Reshaping a minibinder against a putative addiction module antidote protein

Our target is a putative addiction module antidote protein from Pseudomonadota, possibly just one domain of it.

Target sequence: MKKEKFSRLDPAEFLETEEEMRLYLQITLEENGIKSFQRALGTVARARGMNELAEKTGLGRQNLYKALTEEANPKIETISKVVEALGMKLTVSA

Starting binder: MLFEKEDEVLKAGWDAINQVLEDPDPEEVGELKELFKEIIPALKELAEEKGSPRVQFLLKMAEKALKGEFPAEEEEQ

In silico complex, binder last:
């Protein structure tokens, strides 16, 4: 049975697999920079499960939402914790 | 020439996906669907030539966007 509640449509429903989430994050950082990457992490966090992510990172749910916006200035340690909690790694390449 | 066409399609697709993720209003949804209809044939052509993970990702997301995960009716009043 198909649900027609578009008012409850979560944009994160477009990111169904870990590969899709990883590519979304990677391309966002490459194309749009760190502030957009922070927002994209928030989108992926919602797709994976904000409660579980809050538990894994040790951050409160509201603190995660605030940290993962374009306007925020989270510490790199916070970003690293979120990325690792998602099962991913930050890398640098030349 | 192929390089320039590929870049334009990838950029347009990426921008459209981000706009979907920004919770577009009903009028924007219609415009985004038209855009996805326009770029999907080009994305399919690129996927058949190379099949790069980025091209395949964009094609998959564009097809998801067209499946009607967008609002189908007005949510007002």

The structures and binding effects are all computed estimates that experiments would have to confirm.

We begin with two swaps in the binder, Arg54Asn and Glu69Asp. Arg54 rests on the target's Ile27 and forms salt bridges with its Glu30 and Glu31, while Glu69 sits near the like charge of target Glu13. Should these swaps be made, recognition of the target is predicted to continue essentially unaltered. Asn54 keeps the Ile27 contact without the bridges, and Asp69 still faces Glu13. The bridges seem dispensable, and we keep the starting design.

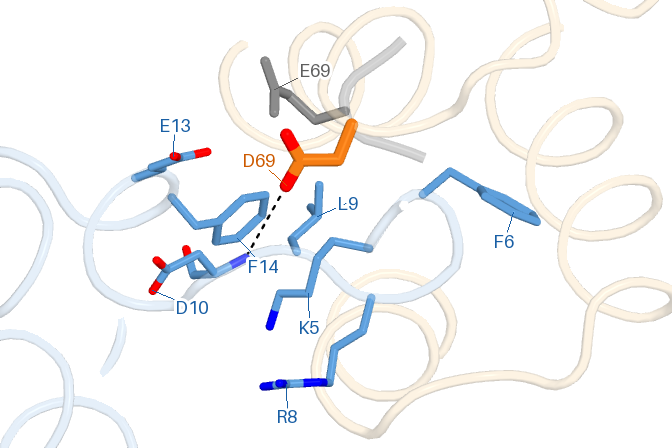
Glu69Asp near target Glu13 and Phe14, with the old side chain gray, the new one orange and target residues blue. The close-ups each come from a single predicted structure, whose polar contacts are dashed; the text counts only contacts that most of the models share.

Next come Arg54Val, Lys64Arg and Phe70Leu. Besides Arg54, this replaces Lys64, which lies against target Phe14, hydrogen-bonds to its backbone and pairs with Glu16 and Glu20, and Phe70, which grazes target Phe6. This mutant is predicted to bind about as strongly. Val54 and Leu70 contribute little contact, and Arg64 stays on Phe14 but bonds to the backbone of target Glu13. The binder shifts, bringing its Leu2 and Phe3 against the target, perhaps offsetting the losses. We keep none of these swaps.

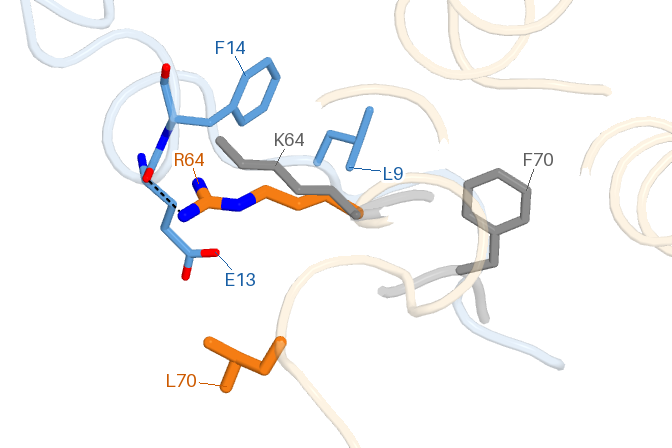
Lys64Arg and Phe70Leu with target Leu9, Glu13 and Phe14, the old binder laid onto the new pose.

Now take Phe57Tyr with Lys64Met. Phe57 nestles among the target's Glu20, Leu23, Tyr24 and Ile27, and Lys64 faces its Glu16 and Glu20. When you put these into the binder, predicted affinity falls sharply. No reliable complex emerges, so we can only infer why: a hydroxyl may fit poorly in that largely greasy site, and methionine cannot pair with glutamates.

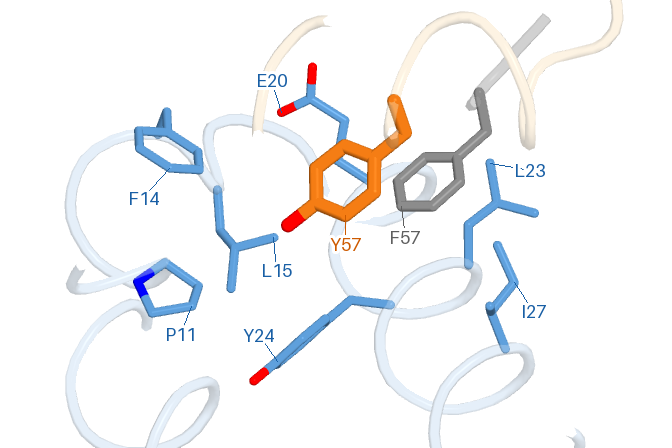
Phe57Tyr among target Glu20, Leu23, Tyr24 and Ile27.

The next mutant combines Leu35Pro, at a position with no lasting target contact, and Lys64Arg, beside target Phe14. Should we make both, recognition is expected to improve. Pro35 stays off the target, and Arg64 lies on Phe14 without the old salt bridges. As the binder resettles, its Leu21 trades target Tyr24 for Leu9, its Phe57 reaches Leu15, and its Lys60 pairs with Glu16. That new seating may explain the gain, though neither swap can claim it alone. This becomes the best design so far.

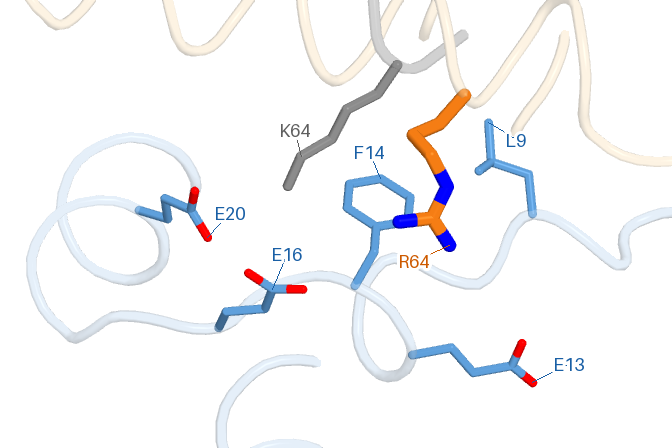
Lys64Arg with target Glu13, Phe14, Glu16 and Glu20.

On that background we try Leu21Phe and Pro24Glu. Leu21 touches the target's Leu9 and Pro11, while Pro24 has no steady partner. The variant is expected to bind about as strongly. Phe21 additionally reaches target Phe14, and Glu24 forms a salt bridge with target Arg8. These contacts bring no evident net gain, so we leave both swaps behind.

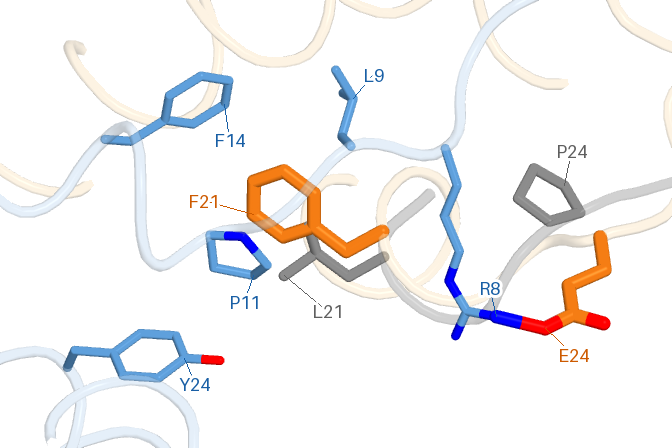
Leu21Phe and Pro24Glu with target Arg8, Leu9, Pro11 and Phe14.

Consider Leu21Asn with Arg54Lys, replacing the leucine on target Leu9 and Pro11 and the arginine by target Ile27, Glu30 and Glu31. When you put these in, modelled affinity falls. Asn21 only skims the target, while Lys54 retains Ile27 and the bridge to Glu30. Since position 54 has tolerated larger changes, the likelier cause is lost hydrophobic packing at 21.

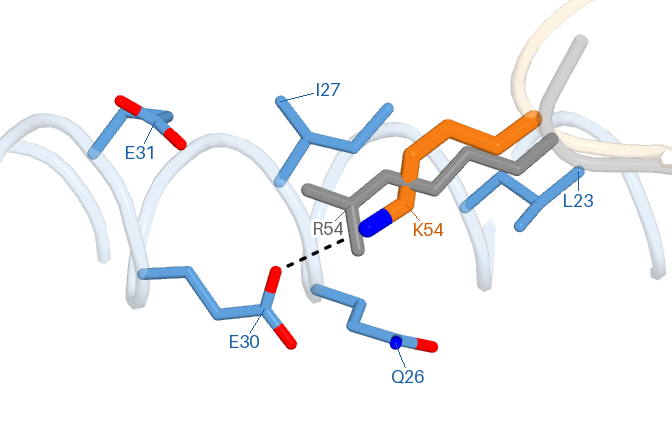
Arg54Lys with target Ile27, Glu30 and Glu31.

Then we have Leu21Asp and Lys60Met. Leu21 again starts on target Leu9 and Pro11, and Lys60 bridges to target Glu16 and Glu20. Should these be made, recognition is predicted to deteriorate badly. The complex cannot be placed with confidence. Putting a charge against a nonpolar patch could be costly, as could removing the glutamates' partner.

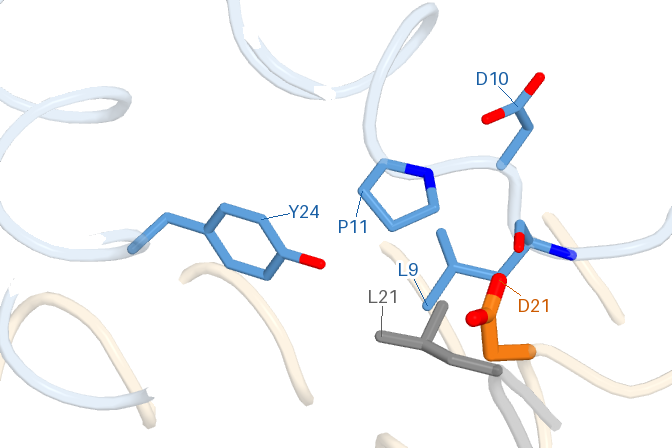
Leu21Asp with target Leu9, Asp10, Pro11 and Tyr24.

Here we pair Phe57Tyr with Phe70Tyr. Phe57 sits among target Leu15, Glu20, Leu23, Tyr24 and Ile27, whereas Phe70 just brushes target Phe6. This mutant is predicted to bind far less strongly. Again there is no trustworthy arrangement to inspect. Both mutants carrying Tyr57 fare very poorly, which casts suspicion on its hydroxyl, although it is never tested alone.

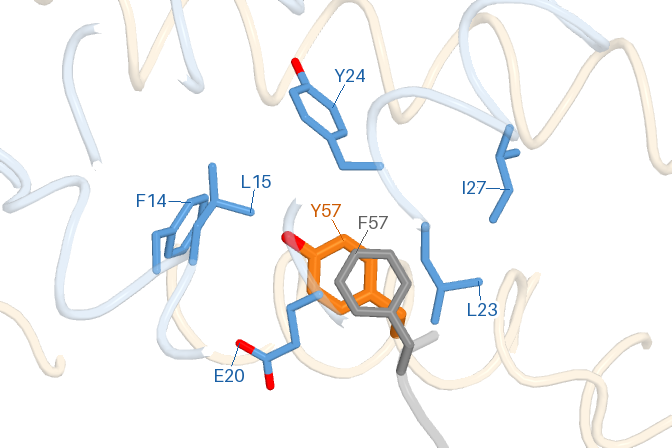
Phe57Tyr with target Leu15, Glu20, Leu23, Tyr24 and Ile27.

We turn to Lys11Glu and Met61Glu. Lys11 forms a salt bridge with target Glu31, and Met61 leans on target Phe14. When you put in both glutamates, predicted affinity drops steeply. The binder finds no convincing position. Plausibly, one swap turns attraction into repulsion and the other presses a charge against an aromatic ring.

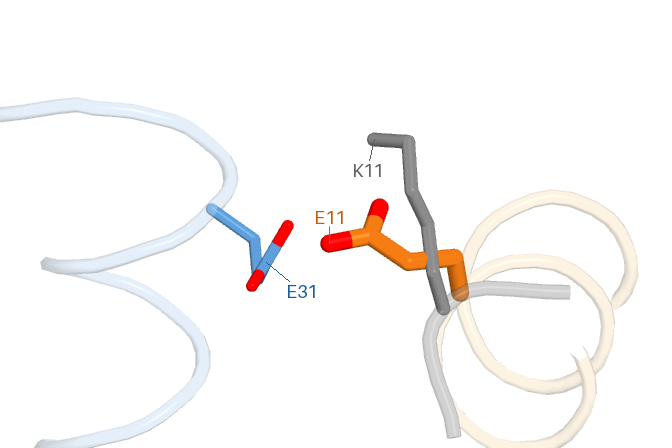
Lys11Glu with target Glu31, the mutant laid onto the earlier design's pose.

Now for Leu21Phe, Asp23Asn and Ala65Val. Leu21 covers target Leu9 and Pro11, Asp23 grazes target Ser7, and Ala65 grazes target Leu9. Should all three be made, recognition is expected to improve. Phe21 keeps the leucine's contacts, both it and Val65 meet target Phe14, and Asn23 has no steady contact. Fuller enclosure of Phe14 is a reasonable explanation, though Phe21 brought no gain in its earlier pairing. We carry all three forward as the best design so far.

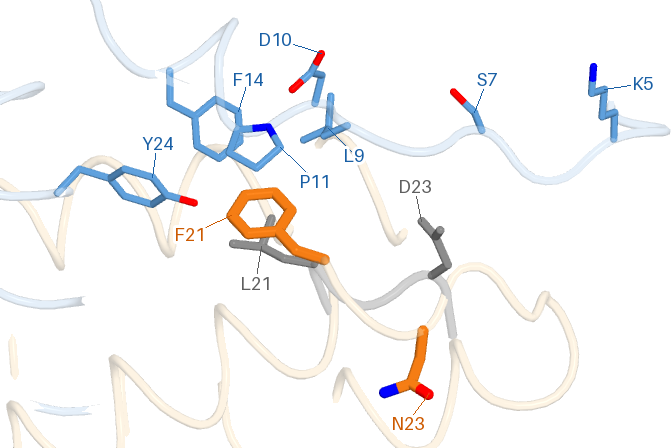
Leu21Phe and Asp23Asn with target Ser7, Leu9, Pro11 and Phe14.

Next are Lys11Val and Asn18Ser, whose original residues now make only glancing contact with target Glu31 and Asn32, respectively. The variant is expected to bind less strongly. Neither replacement holds on to the target, and the binder moves, its Phe21 leaving target Leu9 for Leu15 and Tyr24 and its Glu22 meeting target Arg39. Those light polar contacts may have helped position the first helix.

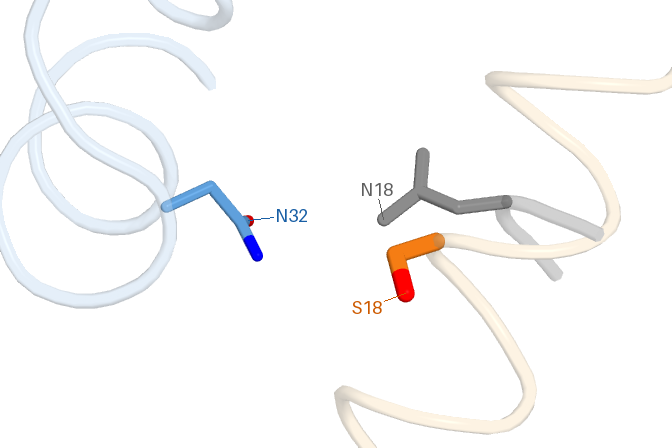
Asn18Ser with target Asn32.

Asn23Ala is a single swap at a loop residue with no lasting target contact. When you put it into the binder, computed affinity rises. Ala23 merely brushes target Arg8, so the contacts do not explain the gain, and an effect on the loop's shape is only a guess. This is now the best design so far.

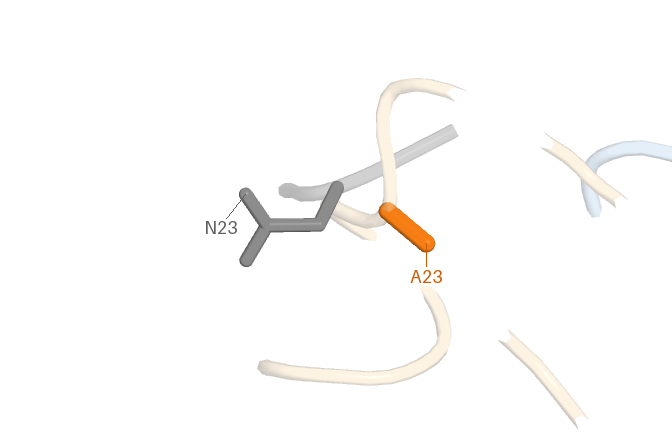
Asn23Ala, with no target residue close enough to draw.

Gln56Arg changes a residue in the binder's third helix that has no steady partner on the target. Should it be made, recognition is predicted to stay much the same. Arg56 finds no partner either, suggesting that extra positive charge does little without an acid in reach. We retain Gln56.

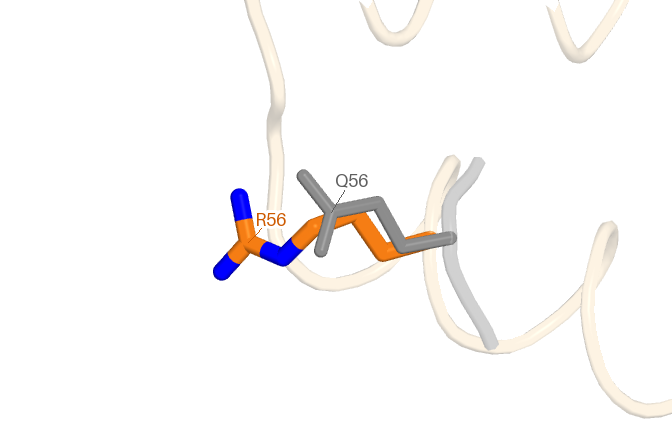
Gln56Arg, with no target residue near enough to show.

Take Pro53Tyr with Met61Ile. Pro53 skims the target's Glu19 and Leu23, and Met61 rests on its Phe14. This mutant is predicted to bind less strongly. Tyr53 settles against Glu19, but Ile61 hardly reaches Phe14. The shorter, branched side chain may cover that ring less well, or losing proline may disturb the start of the helix.

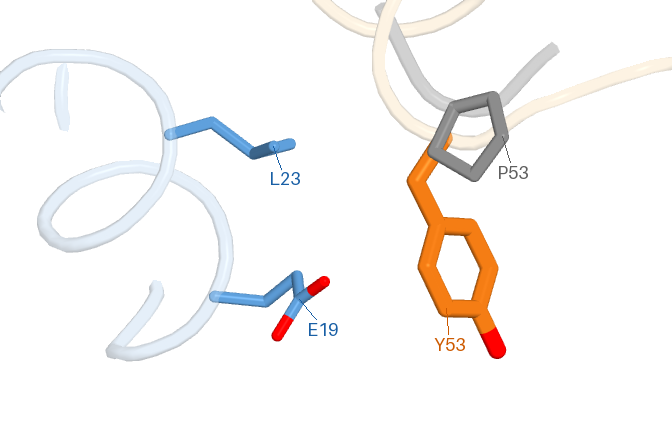
Pro53Tyr with target Glu19 and Leu23.

Now we try Pro24Leu and Phe57Leu. Pro24 makes a backbone hydrogen bond to target Arg8, and Phe57 occupies its site between target Leu15 and Ile27. When you put in the two leucines, predicted affinity falls. The binder shifts, Leu24 loses touch, and Leu57 keeps only target Glu20 and Leu23. Leucine appears too small to fill the site, though the loop swap may contribute.

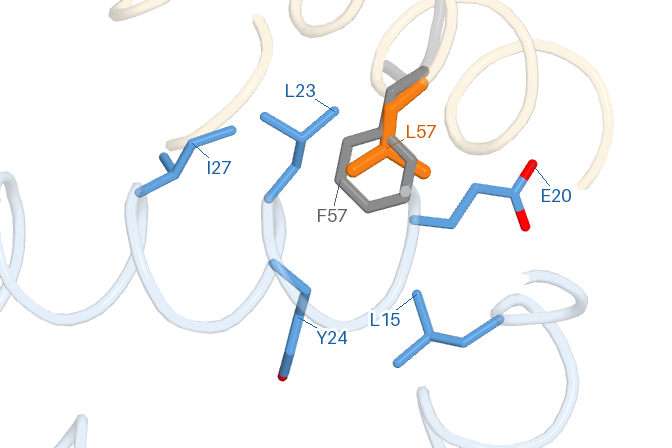
Phe57Leu with target Leu15, Glu20, Leu23, Tyr24 and Ile27.

Asp25Ser and Gly68Ala both alter loop residues without steady target contacts. Should we make them, recognition is expected to improve. Ser25 stays clear of the target, but Ala68 fits against its Leu9 and Phe14. The binder's Phe70 now lies on target Arg8 and Leu9, and its Pro71 bonds backbone to backbone with target Ser7. The added methyl may fill a gap and steady the tail, although Ser25 could also matter. We adopt this as the best design so far.

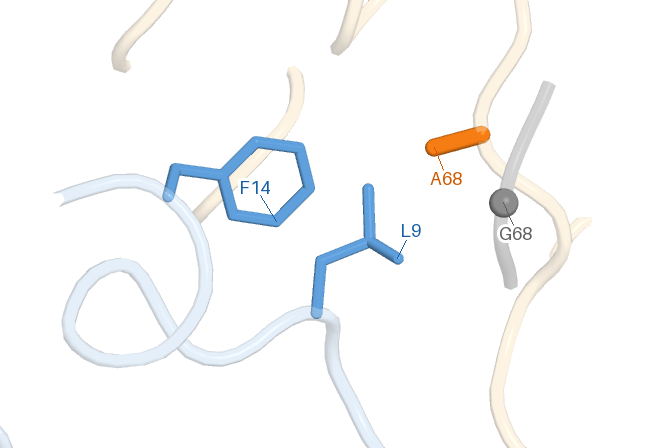
Gly68Ala with target Leu9 and Phe14.

Next we combine Ala23Ile, Glu27Ser and Val65Lys. Ala23 brushes target Arg8, Glu27 has no steady contact, and Val65 sits on target Phe14. The variant is predicted to bind far less strongly. Ile23 and Ser27 change little in their contacts, while Lys65 lies across target Leu9 and Phe14, a possibly costly place for a charge. Despite some new contacts nearby, the binder's Arg54 leaves target Ile27, its Lys60 loses Glu16, and its Arg64 loses the bond to Glu13's backbone.

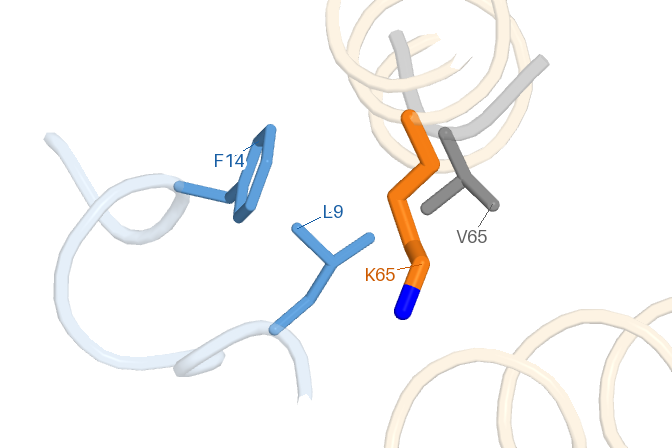
Val65Lys with target Leu9 and Phe14.

Consider Pro24Glu with Leu32Tyr. Pro24 lightly touches target Phe6, Ser7 and Arg8, and Leu32 has no lasting partner. When you put these in, modelled affinity roughly holds. Glu24 again pairs with target Arg8, and Tyr32 stays off the target. Packing grows elsewhere, but the binder's Lys60 loses its salt bridges and its Arg64 the bond to target Glu13, so gains and losses may cancel. Neither swap is kept.

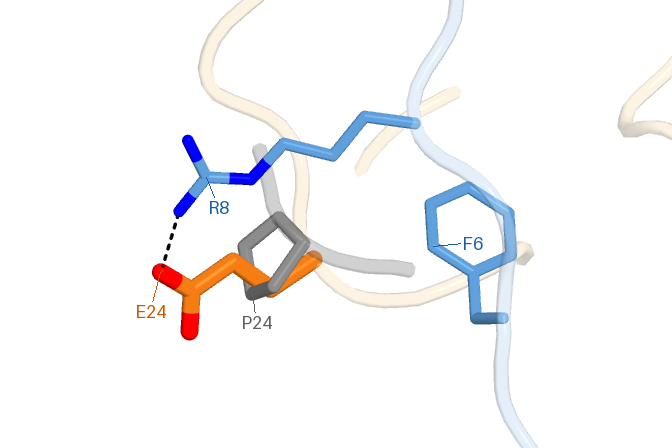
Pro24Glu with target Phe6 and Arg8.

The best design overall therefore carries Leu21Phe, Asp23Ala, Asp25Ser, Leu35Pro, Lys64Arg, Ala65Val and Gly68Ala. It is predicted to bind far better than the start, with a confidently modelled interface.

Final binder: MLFEKEDEVLKAGWDAINQVFEAPSPEEVGELKEPFKEIIPALKELAEEKGSPRVQFLLKMAERVLKAEFPAEEEEQ

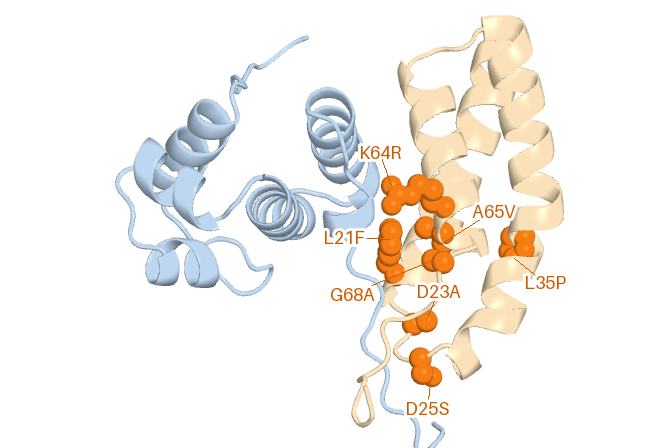
The final complex, with the target pale blue, the binder pale orange and side chains that differ from the start as orange spheres.

So what does this target want? The predictions favor hydrophobic cover on two neighboring patches. On the target's helical face around Leu23, Tyr24 and Ile27, they favor phenylalanine at binder position 57, alongside Trp14, which is never varied and also hydrogen-bonds to target Asn32. Around target Leu9, Pro11 and Phe14, they favor a large nonpolar residue at binder position 21, with valine at 65 and alanine at 68.

At the rim, they favor the binder's Lys60 and Arg64 facing target Glu16 and Glu20, and a tail, from Phe70 to Glu73, that lies along target Lys5 to Leu9 and makes backbone hydrogen bonds. Binder position 54 appears tolerant, and adding a salt bridge to target Arg8 brings no evident benefit. With the caution that these swaps all come in combinations, the predictions argue against tyrosine or leucine at binder position 57, polar or charged residues at 21, charges at 61 or 65, and giving up the lysines at 11 and 60.